Designing a minibinder for a YfaZ family protein

A glutamine on a strand of the target, a YfaZ family protein from Oleiphilus messinensis, lies among several prolines and meets a tryptophan of the 77-residue starting minibinder.

Target: MLLIFTTASTTSIASDLTVTLSNKSAGIDITPLPPSSQIHTEIGYLRHENSRHLYHADLHAQGQTVIANLPATTGLGFRTMVFDEKNVDGISAGFGGFINLNIPEVPGLSVAGSLHIAPSILSFSDLSGYQWIDLKSRYRVIQNADLLVGYRYVHSGLEEMDNRTIESSFYVGLRYLF

Starting binder: MRLPDPRRRVRIPGEPPLDLVIVEPRRPTQAAAVLDGRPARVLFADDGSGRIIWIQVDGRTYLYDPEDDTLRLLAAA

In silico complex, binder last:
Amino acid sequence: MLLIFTTASTTSIASDLTVTLSNKSAGIDITPLPPSSQIHTEIGYLRHENSRHLYHADLHAQGQTVIANLPATTGLGFRTMVFDEKNVDGISAGFGGFINLNIPEVPGLSVAGSLHIAPSILSFSDLSGYQWIDLKSRYRVIQNADLLVGYRYVHSGLEEMDNRTIESSFYVGLRYLF
Amino acid sequence: MRLPDPRRRVRIPGEPPLDLVIVEPRRPTQAAAVLDGRPARVLFADDGSGRIIWIQVDGRTYLYDPEDDTLRLLAAA
Repeated sequence: MLLIFTTASTTSIASDLTVTLSNKSAGIDITPLPPSSQIHTEIGYLRHENSRHLYHADLHAQGQTVIANLPATTGLGFRTMVFDEKNVDGISAGFGGFINLNIPEVPGLSVAGSLHIAPSILSFSDLSGYQWIDLKSRYRVIQNADLLVGYRYVHSGLEEMDNRTIESSFYVGLRYLF
Repeated sequence: MRLPDPRRRVRIPGEPPLDLVIVEPRRPTQAAAVLDGRPARVLFADDGSGRIIWIQVDGRTYLYDPEDDTLRLLAAA
């Protein structure tokens, strides 16, 4: 009996990969650590039209809770953004978090949201801060893949230039769980 | 299935043991169960992995630890 439970506890998958597509952008995101980890990391890249490149790397403390009687995974921590568009570039570190809610009434459905805000004092080169909001719904279409739809909003200040909405679009995507 | 025996004895620390019985075949992300005669749902995070197992009964959500068969009540956020 003990050997069976020990074997079961060692089979966890550690990562997932998400690809997204909107009318003006395409993205890829990698989450190396599972939701059971106390640490959440995420690395992402978003290519927008006009040769705009947006990278991010996240580090959050992660845990399990209940929100409105829904099982939830939540995180709080940091997102660093790297922006590159022709002769404009910058890096900015922000703080924020995410919430993922499982909807047991519809098996396979979850909804998630995140918010990160970067102040100007943690922004360098051509950036003077950012606001990054993401809202999505995920549905498990097969054993290890989700179909997802969402909305992504990224707004940033640029030194000596107008503030700029970097991304504001609805997207569709696929999430593969290893 | 992360719960290979369809009937298991589980406990909430400080309380008498409870019987957990799986009553429907597992779907990708959840299974129907009965906990001491009360309807319950067993939910799996990251379908197929079983790294996080929640049990919901009577409007309460517990984390299940399969290594020692304990349930821990999750505080609402």

All structures and outcomes here are computed by a model, and none has been tested experimentally. Each variant is compared with the parent, the best design so far, and every replacement is in the binder.

1. Problem: Loop residue Asp46 forms a salt bridge with target Arg175, and loop residue Glu67 hydrogen bonds to target Ser9. What does D46E/E67A do? Solution: The variant is less likely to bind, by the model, and cannot be placed reliably. Alanine cannot make the side-chain hydrogen bond, and the longer acid may fit the bridge poorly; either could be responsible.

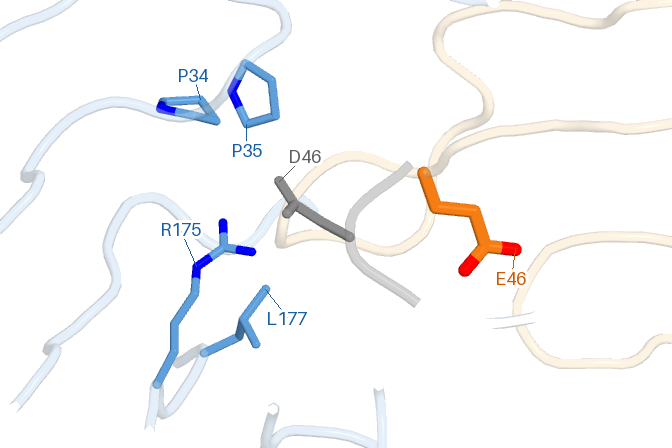
D46E on the parent's pose, with the old side chain gray, the new one orange, and target Pro34, Pro35, Arg175 and Leu177 blue. Each close-up shows one of several predicted models, with close polar atoms joined by dashes; the description keeps to bonds found in a majority of the models.

2. Problem: Arg41, on strand 4, rests against target Pro104, while terminal Ala77 shares a backbone hydrogen bond with target Val66. How does R41T/A77G fare? Solution: It is predicted to destabilize the complex greatly. No dependable arrangement emerges. Threonine may fall short of the proline, or flexible glycine may loosen the tail.

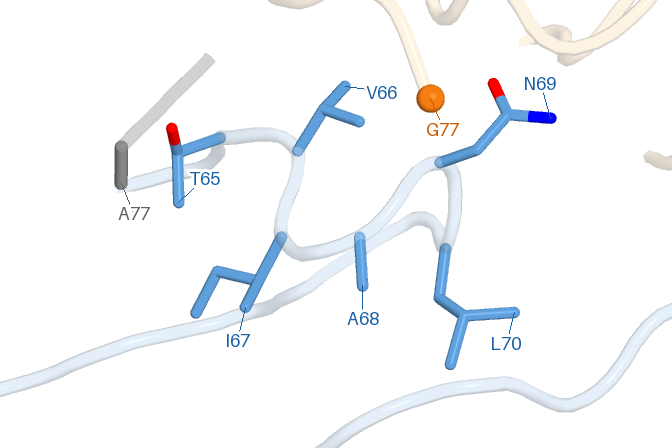
A77G on the parent's pose, near target Thr65, Val66 and Ile67.

3. Problem: Asp46 pairs with target Arg175, and its loop neighbour Ser49 has no lasting contact. What follows from D46W/S49L? Solution: Binding becomes less likely, by the model, and the binder's position is uncertain. Trading polar loop residues for greasy ones may sacrifice the salt bridge without a compensating fit.

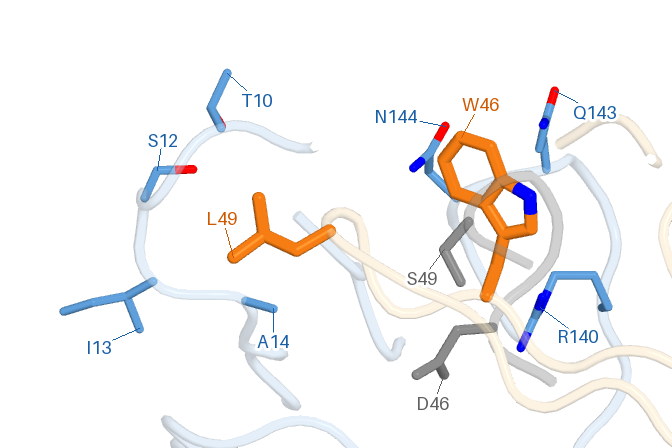
D46W/S49L, with target Ile13, Arg140, Gln143 and Asn144.

4. Problem: Leu43, on strand 4, lies against target Pro104, and Asp46 bridges to target Arg175. What about L43N/D46E? Solution: A large destabilization is predicted, with no trustworthy placement. Polar asparagine probably suits the proline ring poorly, though its effect cannot be separated from that of D46E.

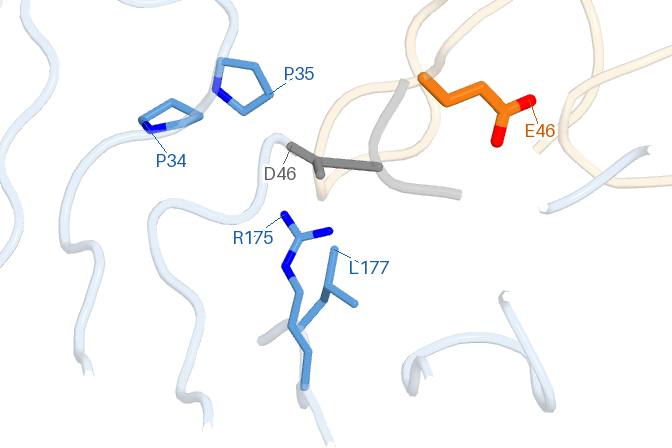
D46E on the parent's pose, beside target Pro34, Pro35, Arg175 and Leu177.

5. Problem: Trp54, on strand 5, covers target Gln64 and Pro71. What happens with W54N? Solution: The model makes this variant far less likely to bind and finds no clear seat for it. A small amide probably cannot replace the broad nonpolar face of the ring.

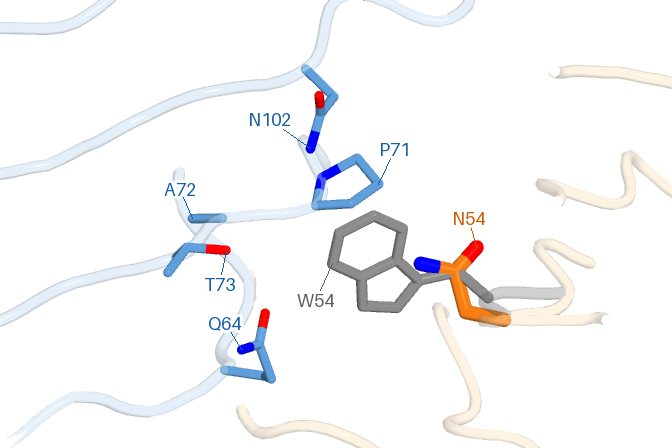
W54N on the parent's pose, with target Gln64, Pro71 and Ala72.

6. Problem: Loop residue Arg2 has no regular partner, while Ala77 bonds to the backbone of target Val66. What does R2K/A77D do? Solution: It is predicted to destabilize the complex severely, leaving the docking unresolved. A charge at the tail may disturb the backbone pairing, although neither replacement is tested alone.

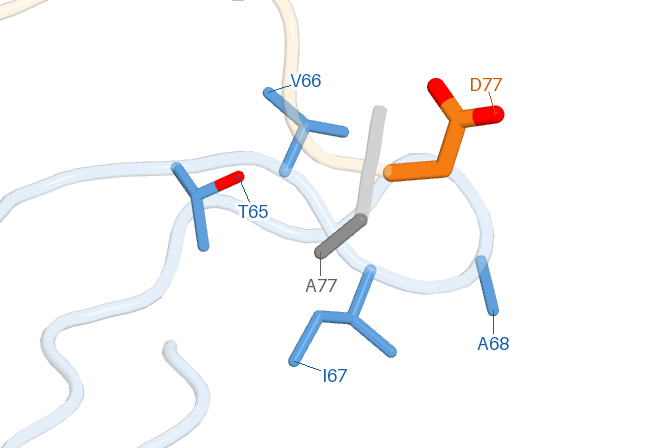
A77D on the parent's pose, near target Thr65, Val66 and Ile67.

7. Problem: The binder's Pro66 sits in a loop without consistent target contact. How does P66A fare? Solution: The variant is about as likely to bind as the parent, by the model, and is not kept. Alanine also finds no steady partner, which may explain the indifference.

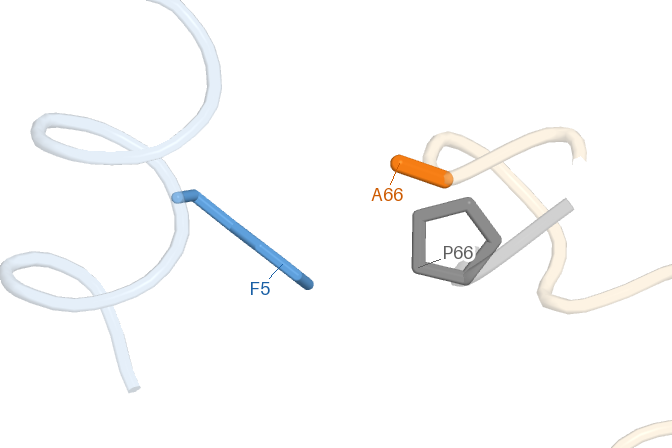
P66A, with target Phe5.

8. Problem: Loop residue Ala45 makes no lasting contact with the target. What follows from A45P? Solution: It is predicted to stabilize the complex greatly, and the variant becomes the parent. The binder shifts, and Pro45 meets target Ser36. Asp46 bridges to target Arg140, Asp47 hydrogen bonds to target Ser36, and Ile53 reaches target Gln64. Meanwhile Thr29 leaves target Gly108, and Ile52 leaves target Pro35. Proline restricts the backbone and may hold the loop in a shape that presents its acids well.

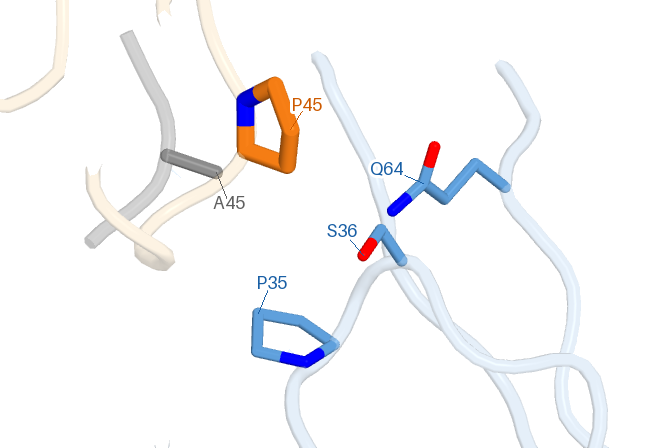
A45P, with target Pro35, Ser36 and Gln64.

9. Problem: Loop residue Ile52 now lacks a steady contact, while Trp54 touches target Gln64, Pro71 and Ala72 and hydrogen bonds to the backbone of target Thr65. What about I52P/W54F? Solution: The variant is more likely to bind, by the model, and both replacements are carried forward. Pro52 nestles against target Pro35, Ser36 and Gln64, and Phe54 retains target Gln64 and Pro71. The binder shifts again, bringing Thr29 against target Gly108 and Arg140. Pro45 and Asp47 leave target Ser36, and Asp46 loses its bridge. A smaller aromatic ring seems sufficient and proline may improve the loop's fit, but the credit cannot be divided.

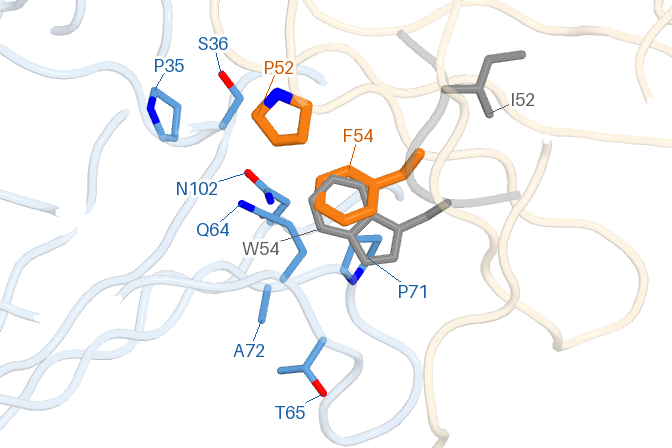
I52P/W54F, with target Pro35, Ser36, Gln64 and Pro71.

10. Problem: Loop residue Arg26 has no regular target partner. What does R26L do? Solution: Predicted stability is essentially unchanged, and the parent stays. Leu26 meets target Pro107, Arg27 gains target Tyr139 and the Arg140 backbone, and Pro28 reaches target Gln143. Packing is lost between Thr29 and target Gly108 and between Asp47 and target Gln143, so gains and losses may cancel.

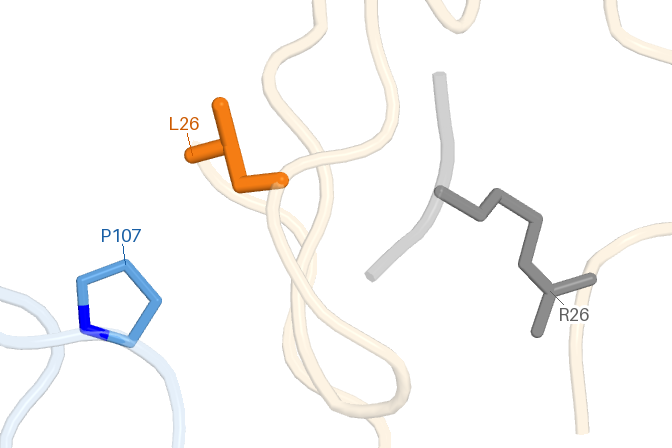
R26L beside target Pro107, with the parent laid onto the variant's pose.

11. Problem: In the parent, Pro45 touches target Asn102, and its backbone hydrogen bonds to target Arg140. How does P45D fare? Solution: The replacement is predicted to destabilize the complex. Asp45 touches and hydrogen bonds to target Ser36, but Asp47 loses its links to target Arg140, Gln143 and the Asn144 backbone. This supports the idea that proline organizes the loop.

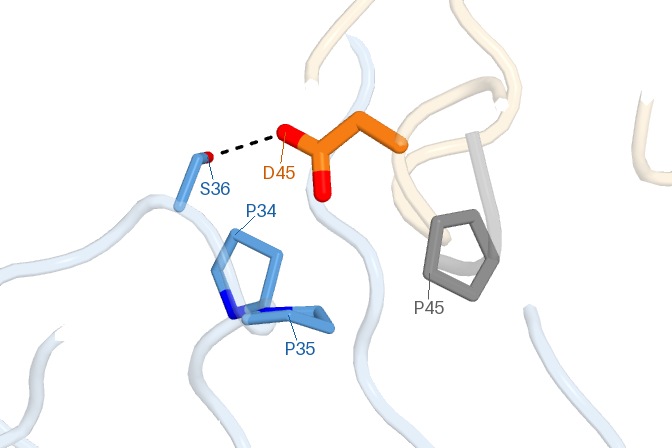
P45D near target Pro34, Pro35 and Ser36, with the parent laid onto the variant's pose.

12. Problem: Ala75, in the tail, only grazes target Thr65 and Val66. What happens with A75I? Solution: Binding is less likely, by the model. The Ile75 backbone hydrogen bonds to target Thr65, but Arg41 loses its salt bridge with target Glu105, and Asp47 its packing against target Asn144. The branched side chain may nudge the binder out of position.

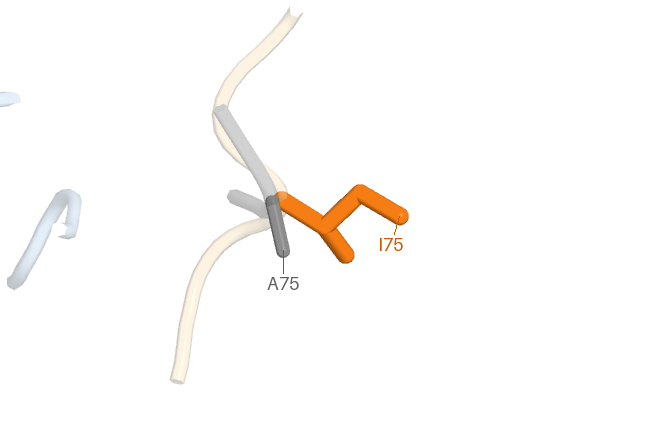
A75I, with no target residue close enough to draw.

13. Problem: Leu18, on strand 2, has no steady contact, and loop residue Gly48 brushes target Ala14, Asn144 and Phe178. What follows from L18M/G48R? Solution: The pair is predicted to destabilize the complex. Met18 stays unengaged, while Arg48 lies against target Ala14, Leu177 and Phe178. Asp47 loses target Gln143 and its bond to target Asn144, and Thr29 no longer packs against target Gly108. Glycine may permit a turn that positions Asp47, though the replacements are not separated.

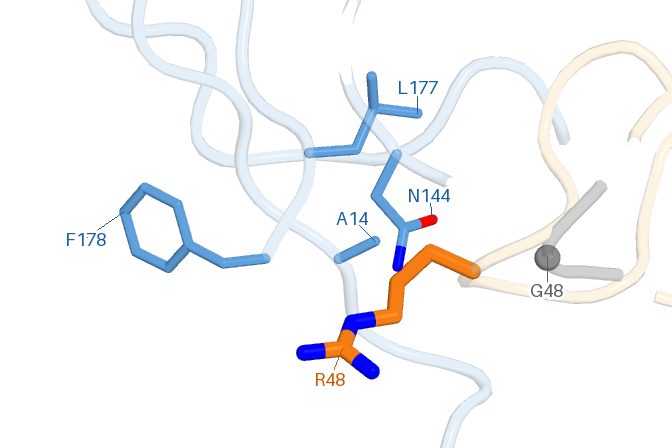
G48R, with target Ala14, Asn144, Leu177 and Phe178.

14. Problem: Loop residue Asp47 bridges to target Arg140, touches target Gln143 and Asn144, and bonds to the latter's backbone. Leu74, in the tail, lies along target Gln64, Thr65 and Val66. What does D47G/L74F do? Solution: By the model, the variant is far less likely to bind and has no reliable position. Glycine removes the charge, and phenylalanine may be too bulky for the leucine's place.

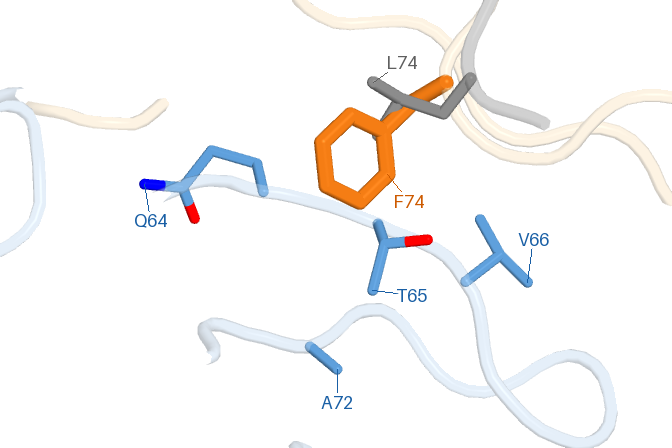
L74F on the parent's pose, with target Gln64, Thr65, Val66 and Ala72.

15. Problem: Phe54 covers target Gln64 and Pro71, and Leu74 meets target Gln64, Thr65 and Val66. What about F54V/L74Y? Solution: Strong destabilization is predicted, and the arrangement is uncertain. Valine lacks the flat ring and tyrosine may crowd the target strand, so either could spoil the packing around target Gln64.

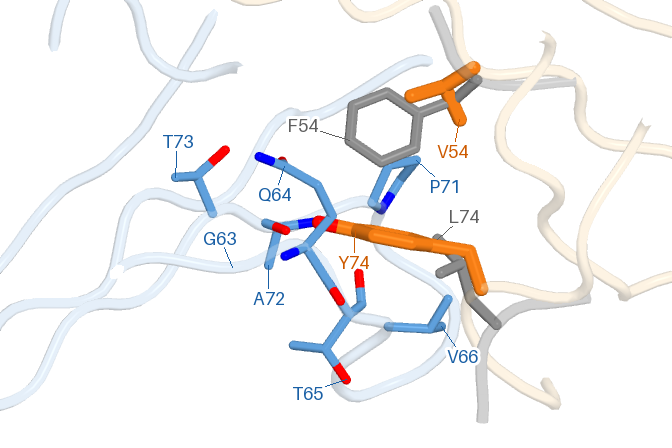
F54V/L74Y on the parent's pose, with target Gln64, Thr65, Val66 and Pro71.

16. Problem: Leu74 contacts target Gln64, Thr65 and Val66. How does L74I fare? Solution: This variant is much less likely to bind, by the model. Ile74 keeps target Thr65 and Val66 but misses Gln64. Arg41 also loses its bridge to target Glu105, and Thr61 leaves target Pro71. Because the side chains are isomers, shape is the likely cause: isoleucine branches closer to the backbone.

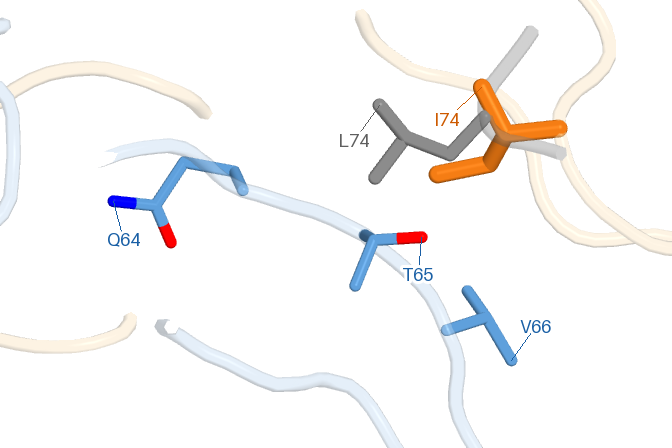
L74I, with target Gln64, Thr65 and Val66.

17. Problem: Loop residue Pro28 skims target Arg140, and Leu74 rests along target Gln64, Thr65 and Val66. What happens with P28R/L74K? Solution: It is predicted to destabilize the complex greatly, with no convincing placement. Arg28 may repel target Arg140, and lysine puts a charge where leucine offered a nonpolar fit; either or both may matter.

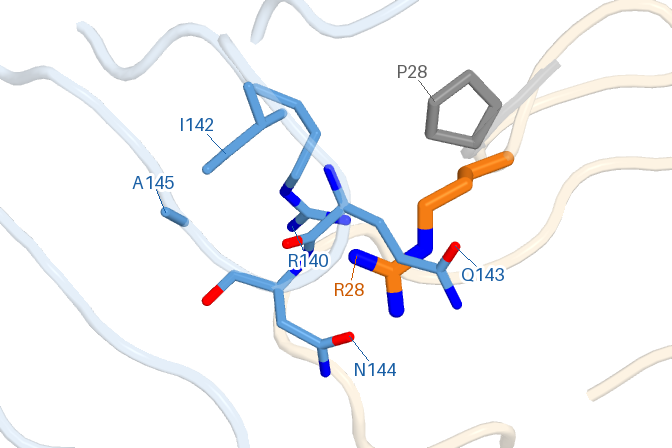
P28R on the parent's pose, near target Arg140, Gln143 and Asn144.

The best design carries A45P/I52P/W54F and is far more likely to bind than the starting binder, by the model, with a confidently predicted interface.

Final binder: MRLPDPRRRVRIPGEPPLDLVIVEPRRPTQAAAVLDGRPARVLFPDDGSGRPIFIQVDGRTYLYDPEDDTLRLLAAA

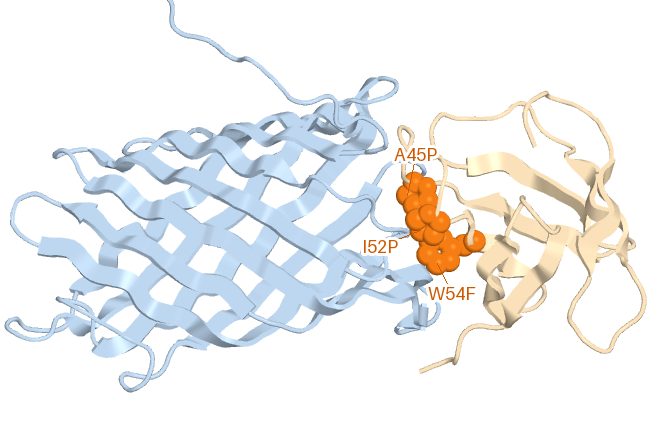
The final complex, with the target pale blue, the binder pale orange, and side chains that differ from the start as orange spheres.

The predictions favor closely fitted nonpolar side chains around target Gln64, Val66 and Pro71: an aromatic ring at binder position 54 and leucine at 74, supported by Pro52, Thr61 and Leu63. They also favor proline at 45, the clearest single gain, which probably helps Asp47 reach target Arg140 and Asn144. Around target Pro104, the modelled interface uses nonpolar Leu43, a salt bridge from Arg41 to target Glu105, and hydrogen bonds from Thr29 and Gln30 to the target backbone.

The predictions argue against asparagine at 54, aspartate in place of Pro45, and isoleucine at 74 or 75. Paired replacements suggest, less firmly, avoiding aromatic or charged residues at 74, glycine at 47, arginine at 48, and glycine or aspartate at 77. They do not favor new contacts for their own sake, particularly those that come at the expense of Asp47's.